Antibody Fv edits against a bacterial 3-oxoacyl-ACP reductase

The site on this bacterial 3-oxoacyl-ACP reductase posed a problem of mixed chemistry. Its helices and loops placed acidic and basic side chains among methionines, leucines and aromatic rings, so a binder had to cover nonpolar surface without stranding the charges beside it. All structures and binding outcomes described here came from computation, and none was measured.

Target sequence: MINFGSISGQRAEAGAAAYSATKGAVHAWTRSSAGAWGADNIRVNAILPAMHTPMSRTAGKHLNEEQLNERYWRNYHGIALGRDYGDPDKDLGPVMVFLASDASHFITGQLLPVDGGQTNVR

Starting Fv: VH: EVQLVESGGGLVQPGGSLRLSCAASGFTISDYEMHWVRQAPGKGLEWVASIISGAGFRSYADSVKGRFTISADTSKNTAYLQMNSLRAEDTAVYYCARLYVNVPGRKDDDELNSYWGQGTLVTVSS VL: DIQMTQSPSSLSASVGDRVTITCRASQSIDNYLAWYQQKPGKAPKLLIYSASSLQSGVPSRFSGSRSGTDFTLTISSLQPEDFATYYCQQDLYKFTFGQGTKVEIK

This is the structural model for those sequences.
Amino acid sequence: MINFGSISGQRAEAGAAAYSATKGAVHAWTRSSAGAWGADNIRVNAILPAMHTPMSRTAGKHLNEEQLNERYWRNYHGIALGRDYGDPDKDLGPVMVFLASDASHFITGQLLPVDGGQTNVR
Amino acid sequence: EVQLVESGGGLVQPGGSLRLSCAASGFTISDYEMHWVRQAPGKGLEWVASIISGAGFRSYADSVKGRFTISADTSKNTAYLQMNSLRAEDTAVYYCARLYVNVPGRKDDDELNSYWGQGTLVTVSS
Amino acid sequence: DIQMTQSPSSLSASVGDRVTITCRASQSIDNYLAWYQQKPGKAPKLLIYSASSLQSGVPSRFSGSRSGTDFTLTISSLQPEDFATYYCQQDLYKFTFGQGTKVEIK
Repeated sequence: MINFGSISGQRAEAGAAAYSATKGAVHAWTRSSAGAWGADNIRVNAILPAMHTPMSRTAGKHLNEEQLNERYWRNYHGIALGRDYGDPDKDLGPVMVFLASDASHFITGQLLPVDGGQTNVR
Repeated sequence: EVQLVESGGGLVQPGGSLRLSCAASGFTISDYEMHWVRQAPGKGLEWVASIISGAGFRSYADSVKGRFTISADTSKNTAYLQMNSLRAEDTAVYYCARLYVNVPGRKDDDELNSYWGQGTLVTVSS
Repeated sequence: DIQMTQSPSSLSASVGDRVTITCRASQSIDNYLAWYQQKPGKAPKLLIYSASSLQSGVPSRFSGSRSGTDFTLTISSLQPEDFATYYCQQDLYKFTFGQGTKVEIK
């Protein structure tokens, strides 16, 4: 089971679970569920992504260079890998496949940021 | 506990200068975007300026660009607004704020809040 | 610049009424919109972030919605403590406030 943590300012994508919950709430639920279901060999993990949505890309198309520069310093500058939000297909999909596979069979109860090294601050 | 305390307001003549201070506690200002928002008596809120001191980025409303300068001293955990060439229309209560910013990523409950000081009154009058 | 046109500028309502306040953006702003409440002599308080997300500690009678560039704050059953001035605010580019809506007792 893969849960998705709150990403302030991001919308839920199709198939996302626990969207818009705070980091603390997602952590508490993920740890509790992993503990309760471990005896049945059910793993429960959470992803905290920083990804583009179709809507966020659409909003960006209406901005001029000065406006995009402000968006860069406010939204993207804090992301070490590429200084931009991630692409869901390229940057999130493979992680979800890994967490669903036997390669991660000893991983449960974890919160995994998939955010390109984004600081919590900007 | 997050607290913001503004100071430095007062009466000043048109064309004069004034420096506002915003002392922050309960968080490190270099980790956040800090804002100044003003409200003229009986009027609405007007955003004035912001700073991302950790990135060296500053932004200003068109109404104050070229006259006002926002800055921060991270060693004192304090933000400043230097106001030059003051005009009567700059008369307002000036709030220091840490506003909610719509940025994706891991968010604690604290980061979903906005925090405002009590405001400091600036009066520009002959 | 992104302008936020808020309406009405004021309204009178009774306790228990359903109140609706509208804000229109001059361009597409996605969900980069917040709603604030301000009582006299007080700093503004955040009610709604990201257009429709309710801030912690805000009563569930408050809700926000979006249709294109039109944003709506709704109070489903007005309470005595809800008489205040309400502002929308966009943060896609800079931080523009609407003109405000004063909600008064009828």

Binder residues are marked HC (heavy chain) or LC (light chain), and unmarked residues belong to the target. Numbering is sequential along each chain and follows no antibody scheme. At the start, CDR-H2 lay against E70, W73 and R74, CDR-H3 reached toward K23, Y85 and Q118, and the light chain met residues from M55 to R74. Each step was built on the reference, meaning the best design so far, and compared with it.

Step 1 made HC F57Y + V103I + K107V + D108N. HC F57 in CDR-H2 had rested on E70 and W73. In CDR-H3, HC K107 had shared a backbone hydrogen bond with K23, while HC V103 and HC D108 had only grazed the target. The variant ranked higher and became the reference. In a shifted pose, HC Y57 kept the same partners, HC I103 met R74, and HC V107 lay against T22, K23 and L48. HC N108 took over the backbone bond to K23 and touched R122, and HC D109 formed a salt bridge with K23. Replacing a lysine near K23 with a nonpolar residue may have helped, although no edit was tested alone.

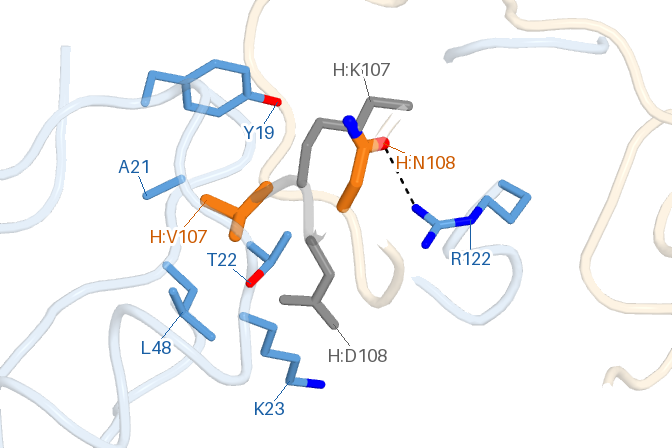
HC K107V + D108N near target T22, K23, L48 and R122, with old side chains in gray, new ones in orange and target residues in blue. Each close-up shows one of several predicted models, with close polar atoms joined by dashes; the text goes by what most predictions agree on, which may be fewer bonds.

Step 2 tried HC I52Y + R106Y + N108G. HC I52 in CDR-H2 had contacted W73 and R74, HC R106 had touched Q118 and bonded to the N120 backbone, and HC N108 had engaged K23 and R122. Computed binding went down. The pose moved, and HC Y106 found L48 and T119, but HC Y52 only brushed R74 and HC G108 had no lasting contact. The larger ring at HC 52 probably fitted the helix less well than isoleucine, and glycine may have loosened CDR-H3.

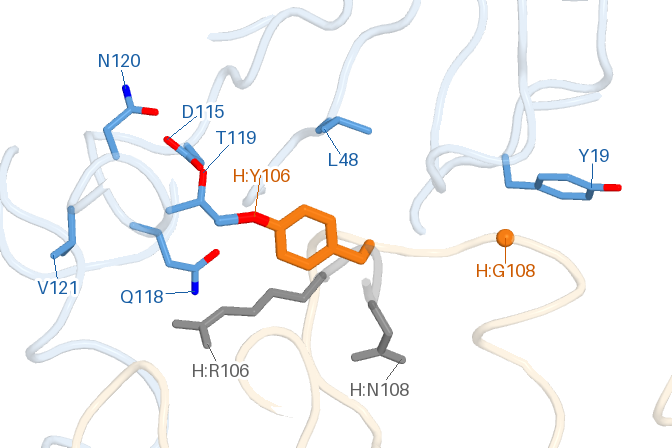
HC R106Y + N108G with target L48, Q118, T119 and N120.

Step 3 combined HC Y32Q + N108E with LC K94Y. HC Y32 in CDR-H1 had skimmed R122, HC N108 had packed against it, and LC K94 in CDR-L3 had bonded to E70 through its backbone. This was a poorer predicted binder. LC Y94 added a hydrogen bond to E66, but in the altered pose both edited HC positions lost R122, and HC R106 lost its bond to N120. These losses may have outweighed the gain.

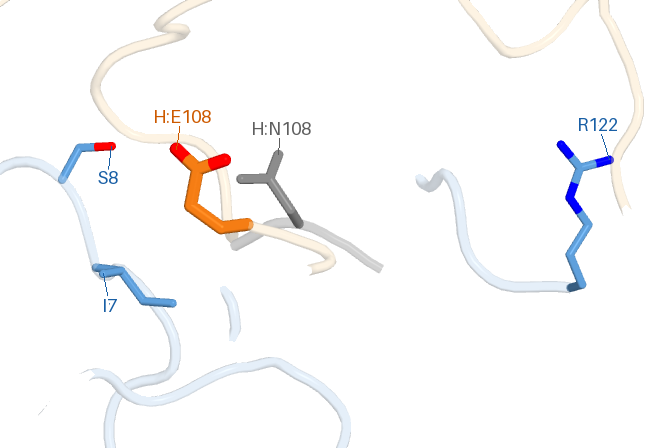
HC N108E with target I7, S8 and R122.

Step 4 introduced HC R106K + D109E + E111L and LC Y32M. HC R106 had held Q118 and N120, and HC D109 had paired with K23. Neither HC E111 nor LC Y32 in CDR-L1 had a steady partner. The variant ranked far lower, and no reliable complex was predicted. Lysine lacks arginine's broad hydrogen-bonding group and glutamate is longer than aspartate, so even the edits that preserved charge may have disturbed the geometry.

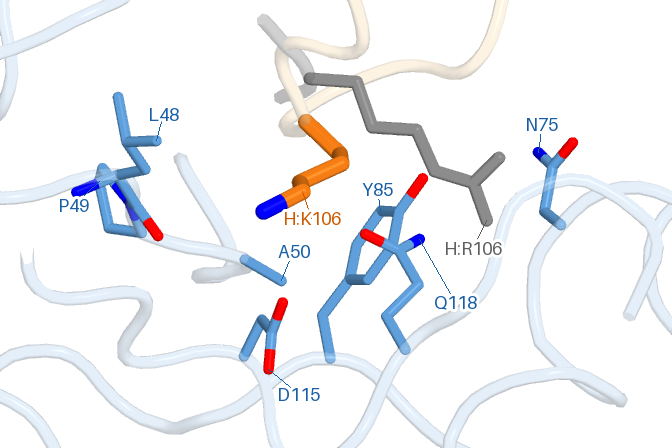
HC R106K near target L48, Y85, D115 and Q118.

Step 5 made HC A55L + Y57T + N108G. Both CDR-H2 residues had leaned on W73, HC Y57 also on E70, and HC N108 had bonded to the K23 backbone. The edits were expected to reduce affinity greatly. The pose was too uncertain to show why, though crowding W73 with leucine while removing its aromatic partner was one possibility.

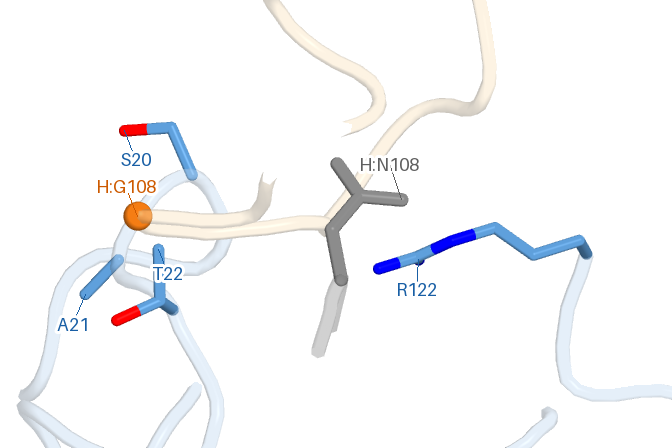
HC N108G with target S20, A21, T22 and R122.

In step 6, HC V101L + P104S + G105A in CDR-H3 came with LC L92E in CDR-L3. HC V101 had touched R74, the HC P104 backbone had bonded to Y85, HC G105 had lain near P49 and A50, and LC L92 had met L63. Computed binding fell sharply, leaving no dependable pose. A carboxylate would be a poor partner for L63, but the CDR-H3 edits could equally have been responsible.

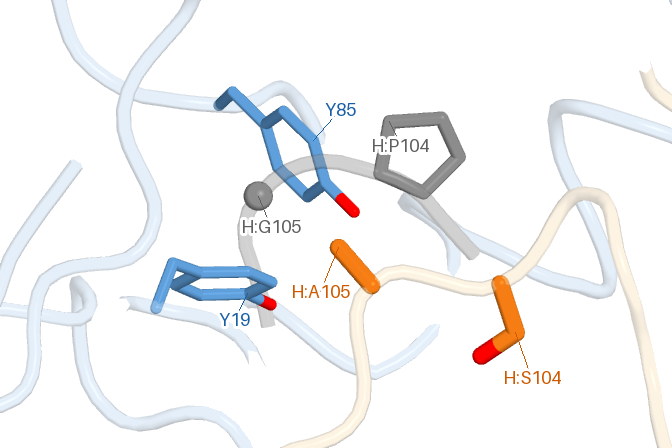
HC P104S + G105A with target Y19 and Y85.

Step 7 tested HC D31K + Y57Q + V107P and LC Y93I. HC D31 in CDR-H1 had grazed N120 and R122, HC Y57 had covered E70 and W73, and HC V107 had sat against T22, K23 and L48. LC Y93 had hydrogen-bonded to E66 while lying along Q67 and E70. A much weaker binder was predicted, and its placement was unresolved. Losing both tyrosines, or restricting the loop backbone with proline, could account for this.

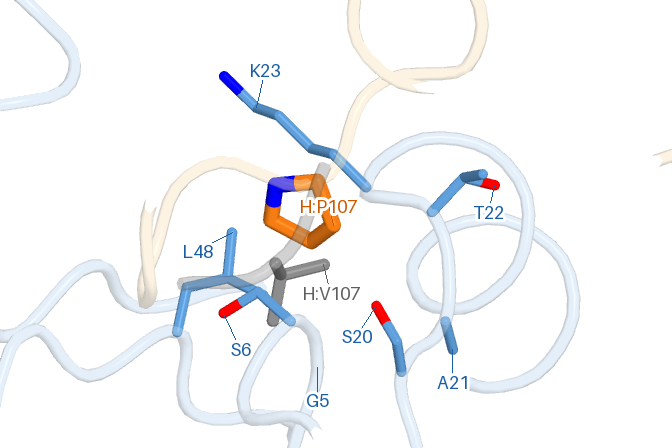
HC V107P beside target T22, K23 and L48.

Step 8 paired HC S59W + G105E with LC Y93N. HC S59 in CDR-H2 had just reached E70, HC G105 had brushed Y19, P49 and A50, and LC Y93 had spanned E66, Q67 and E70. This design ranked far below the reference and gave no trustworthy pose. There may have been too little room for the larger HC side chains, and asparagine offered much less surface than tyrosine.

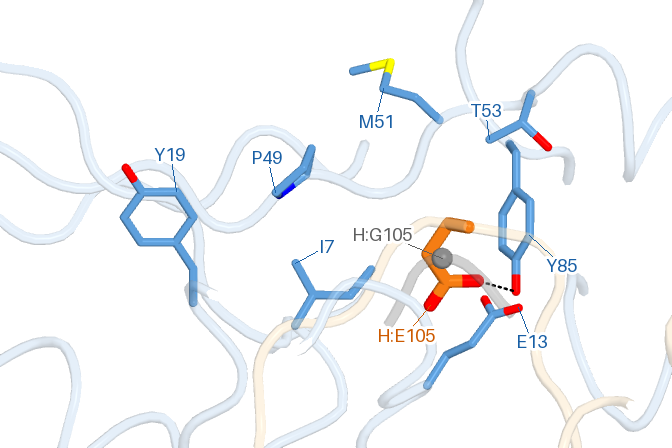
HC G105E with target Y19, P49, M51 and Y85.

Step 9 made HC R106K + D110N and LC Y93K. HC R106 had bonded to N120, HC D110 had lightly touched T22 and R122, and LC Y93 had bonded to E66. Predicted affinity dropped steeply, and no contacts could be assigned with confidence. Lysine might seem a natural partner for E66 and E70, but the packing of the tyrosine ring may have mattered more than opposite charge.

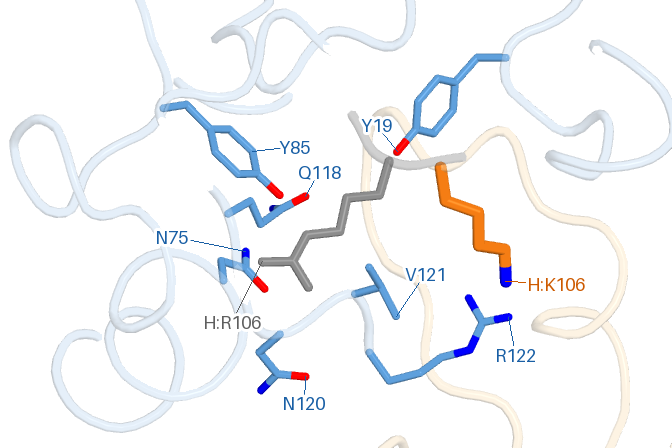
HC R106K near target Q118, N120 and R122.

Step 10 brought together HC P104G + R106I and LC D30F. HC P104 had made a backbone bond to Y85, HC R106 had engaged Q118 and N120, and LC D30 in CDR-L1 had hardly reached M55 and A59. Computed binding went up by a large margin, and this design became the reference. LC F30 spread over M55, T58, A59 and H62, a largely nonpolar patch that plausibly suited a ring better than a carboxylate.

The pose also shifted. HC I106 packed against T53 and paired its backbone with that of M51. New backbone bonds ran from HC I103 to N75 and Y85 and from HC V101 to R122, while the salt bridge from HC D109 to K23 was lost. HC G104 touched little, but its flexibility may have let the loop settle this way. The contributions of the three edits could not be separated.

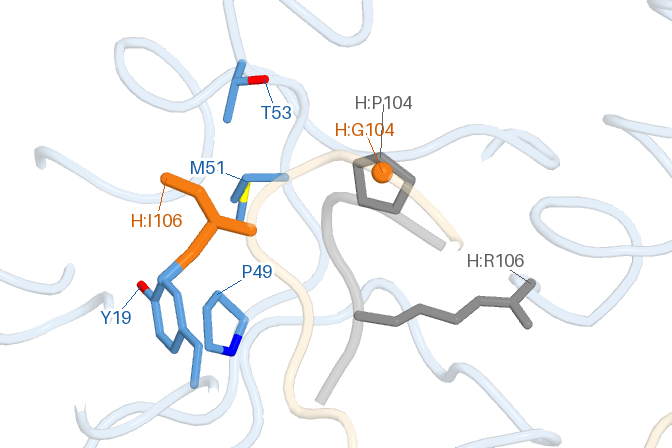
HC P104G + R106I with target Y19, P49, M51 and T53.

Step 11 tried HC E33D + I52P + I103V. HC E33 in CDR-H1 had formed a salt bridge with R74, HC I52 had contacted W73 and R74, and HC I103 had nestled among R74, N75 and R122. The result was a far poorer predicted binder with no settled pose. Every edit reduced the reach of a side chain facing R74, which suggested that a close fit around this arginine mattered.

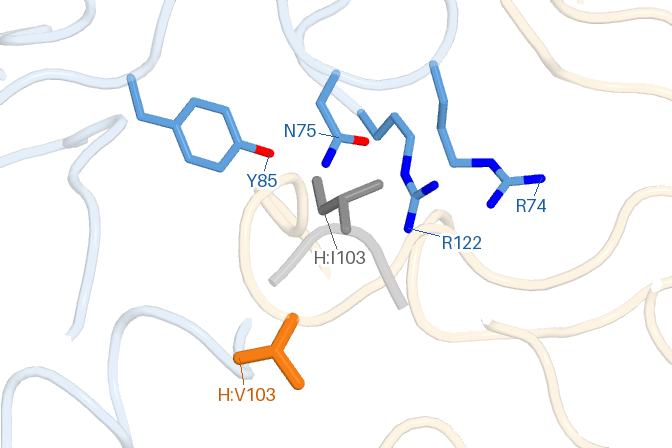
HC I103V with target R74, N75, Y85 and R122.

Step 12 introduced HC Y57K + I103E and LC F30T. HC Y57 had lain on E70 and W73, HC I103 on R74, N75 and R122, and LC F30 on the M55 patch. The variant ranked much lower. HC K57 kept both partners, and HC E103 kept its backbone bonds but traded packing for a salt bridge with R122. LC T30 did not reach H62, and HC A55 came away from W73 and H77. The new charge pair apparently could not repay the lost nonpolar contact.

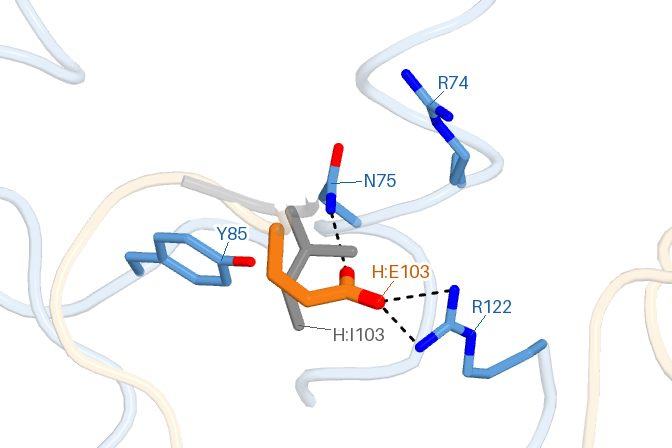
HC I103E among target R74, N75, Y85 and R122.

Step 13 combined HC E33I + D110I with LC F30T + Y93W. HC E33 had paired with R74, and HC D110 had touched T22 and bonded to the backbones of K23 and R122. LC F30 had covered the M55 patch, and LC Y93 had bonded to E66. A large loss of affinity was predicted, without a credible pose. Removing two acids from a basic region was a possible cause, as was changing the LC rings.

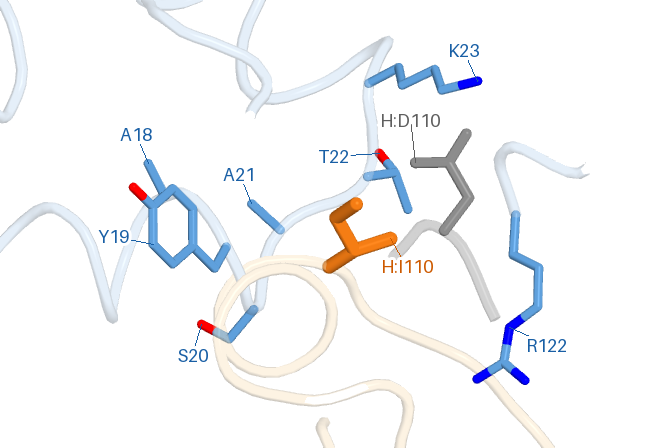
HC D110I near target T22, K23 and R122.

Step 14 made HC Y32F + S59R + I103L and LC F95P. HC Y32 had rested on R122 and HC I103 on R74, N75 and R122, while HC S59 had grazed E70 and LC F95 in CDR-L3 had grazed R74. Computed binding went far down. HC R59 gained a salt bridge with E70 but brought positive charge close to R74. HC L103 kept its backbone bonds without the packing, HC F32 and LC P95 had no stable contact, and HC V101 lost R74 and R122. Both charge repulsion and leucine's different branching may have contributed.

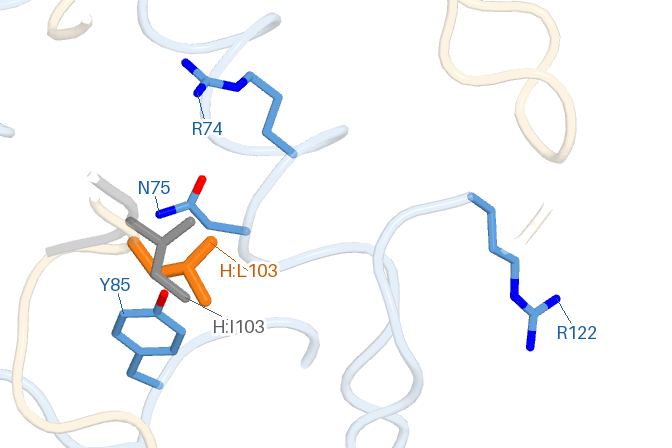
HC I103L with target R74, N75, Y85 and R122.

Step 15 stayed within CDR-H3, with HC I103V + G104K + I106Y + D110E. HC I103 had bonded to N75 and Y85, HC I106 to M51, and HC D110 to K23 and R122, while HC G104 had skimmed S56 and Y85. The design was expected to be a much weaker binder. In the shifted pose, HC Y106 bonded to K23 instead, HC V103 and HC K104 made only faint contact, and HC E110 had no steady partner. The loop seemed unable to keep the shape that had supported its backbone bonds.

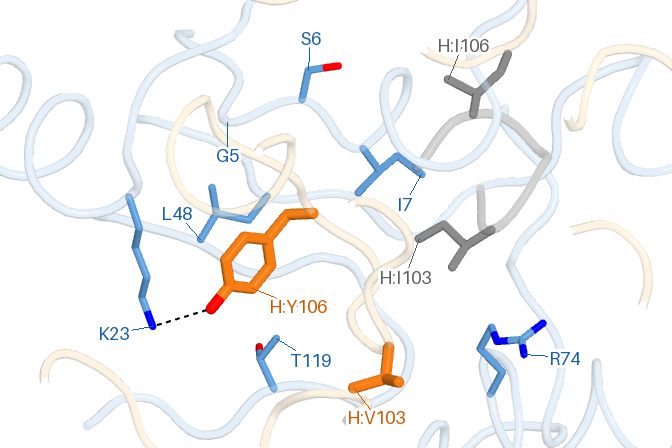
HC I103V + I106Y with target K23, L48, R74 and T119.

Step 16 tested HC I52R + V101L + I106Y and LC L92F. HC I52 had touched W73 and R74, HC V101 had met R74 and R122, HC I106 had held M51 and T53, and LC L92 had contacted L63 and R71. It ranked lower. HC Y106 kept the M51 bond and reached F4 and P49, and LC F92 added A59. However, HC R52 bonded to the R74 backbone at the price of bringing like charges together, HC L101 only brushed R74, and HC I103 lost its packing on R74 and R122. Disruption around R74 probably outweighed the added contacts.

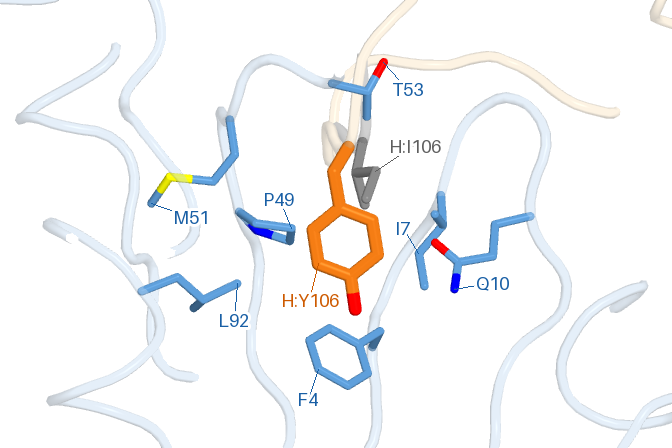
HC I106Y near target F4, P49, M51 and T53.

The best design overall came from step 10 and carried HC F57Y + V103I + P104G + R106I + K107V + D108N and LC D30F. It ranked far higher than the start, and its interface was predicted with moderate confidence.

Final Fv: VH: EVQLVESGGGLVQPGGSLRLSCAASGFTISDYEMHWVRQAPGKGLEWVASIISGAGYRSYADSVKGRFTISADTSKNTAYLQMNSLRAEDTAVYYCARLYVNIGGIVNDDELNSYWGQGTLVTVSS VL: DIQMTQSPSSLSASVGDRVTITCRASQSIFNYLAWYQQKPGKAPKLLIYSASSLQSGVPSRFSGSRSGTDFTLTISSLQPEDFATYYCQQDLYKFTFGQGTKVEIK

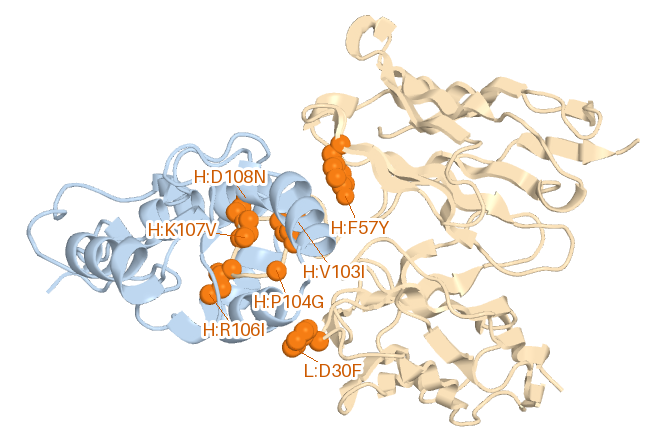
The whole final complex, with the target in pale blue, the binder in pale orange and side chains that differ from the start as orange spheres.

Because edits always came in groups, the preferences at single positions remained inferences. Along the target's helices, the predictions favored aromatic rings at LC F30 on the M55 patch, LC Y93 beside E66 and E70, and HC Y57 against W73, with small HC A55 nearby and nonpolar LC L92 on L63. Around R74 they favored the acid HC E33 together with the beta-branched HC I52, HC V101 and HC I103. Further along CDR-H3 they favored glycines at HC 104 and HC 105, aliphatic HC I106 and HC V107, neutral HC N108, and the aspartates HC D109 and HC D110 by R122. This arrangement allowed hydrogen bonds from the loop's backbone to P49, M51, N75, Y85 and R122.

The predictions disfavored designs that put positive charge near R74, removed those aromatic rings, enlarged the loop glycines or placed tyrosine at HC 106. Even conservative replacements of HC I103 or the interface acids appeared only in lower-ranked designs, and an added salt bridge did not rescue a design that gave up close packing.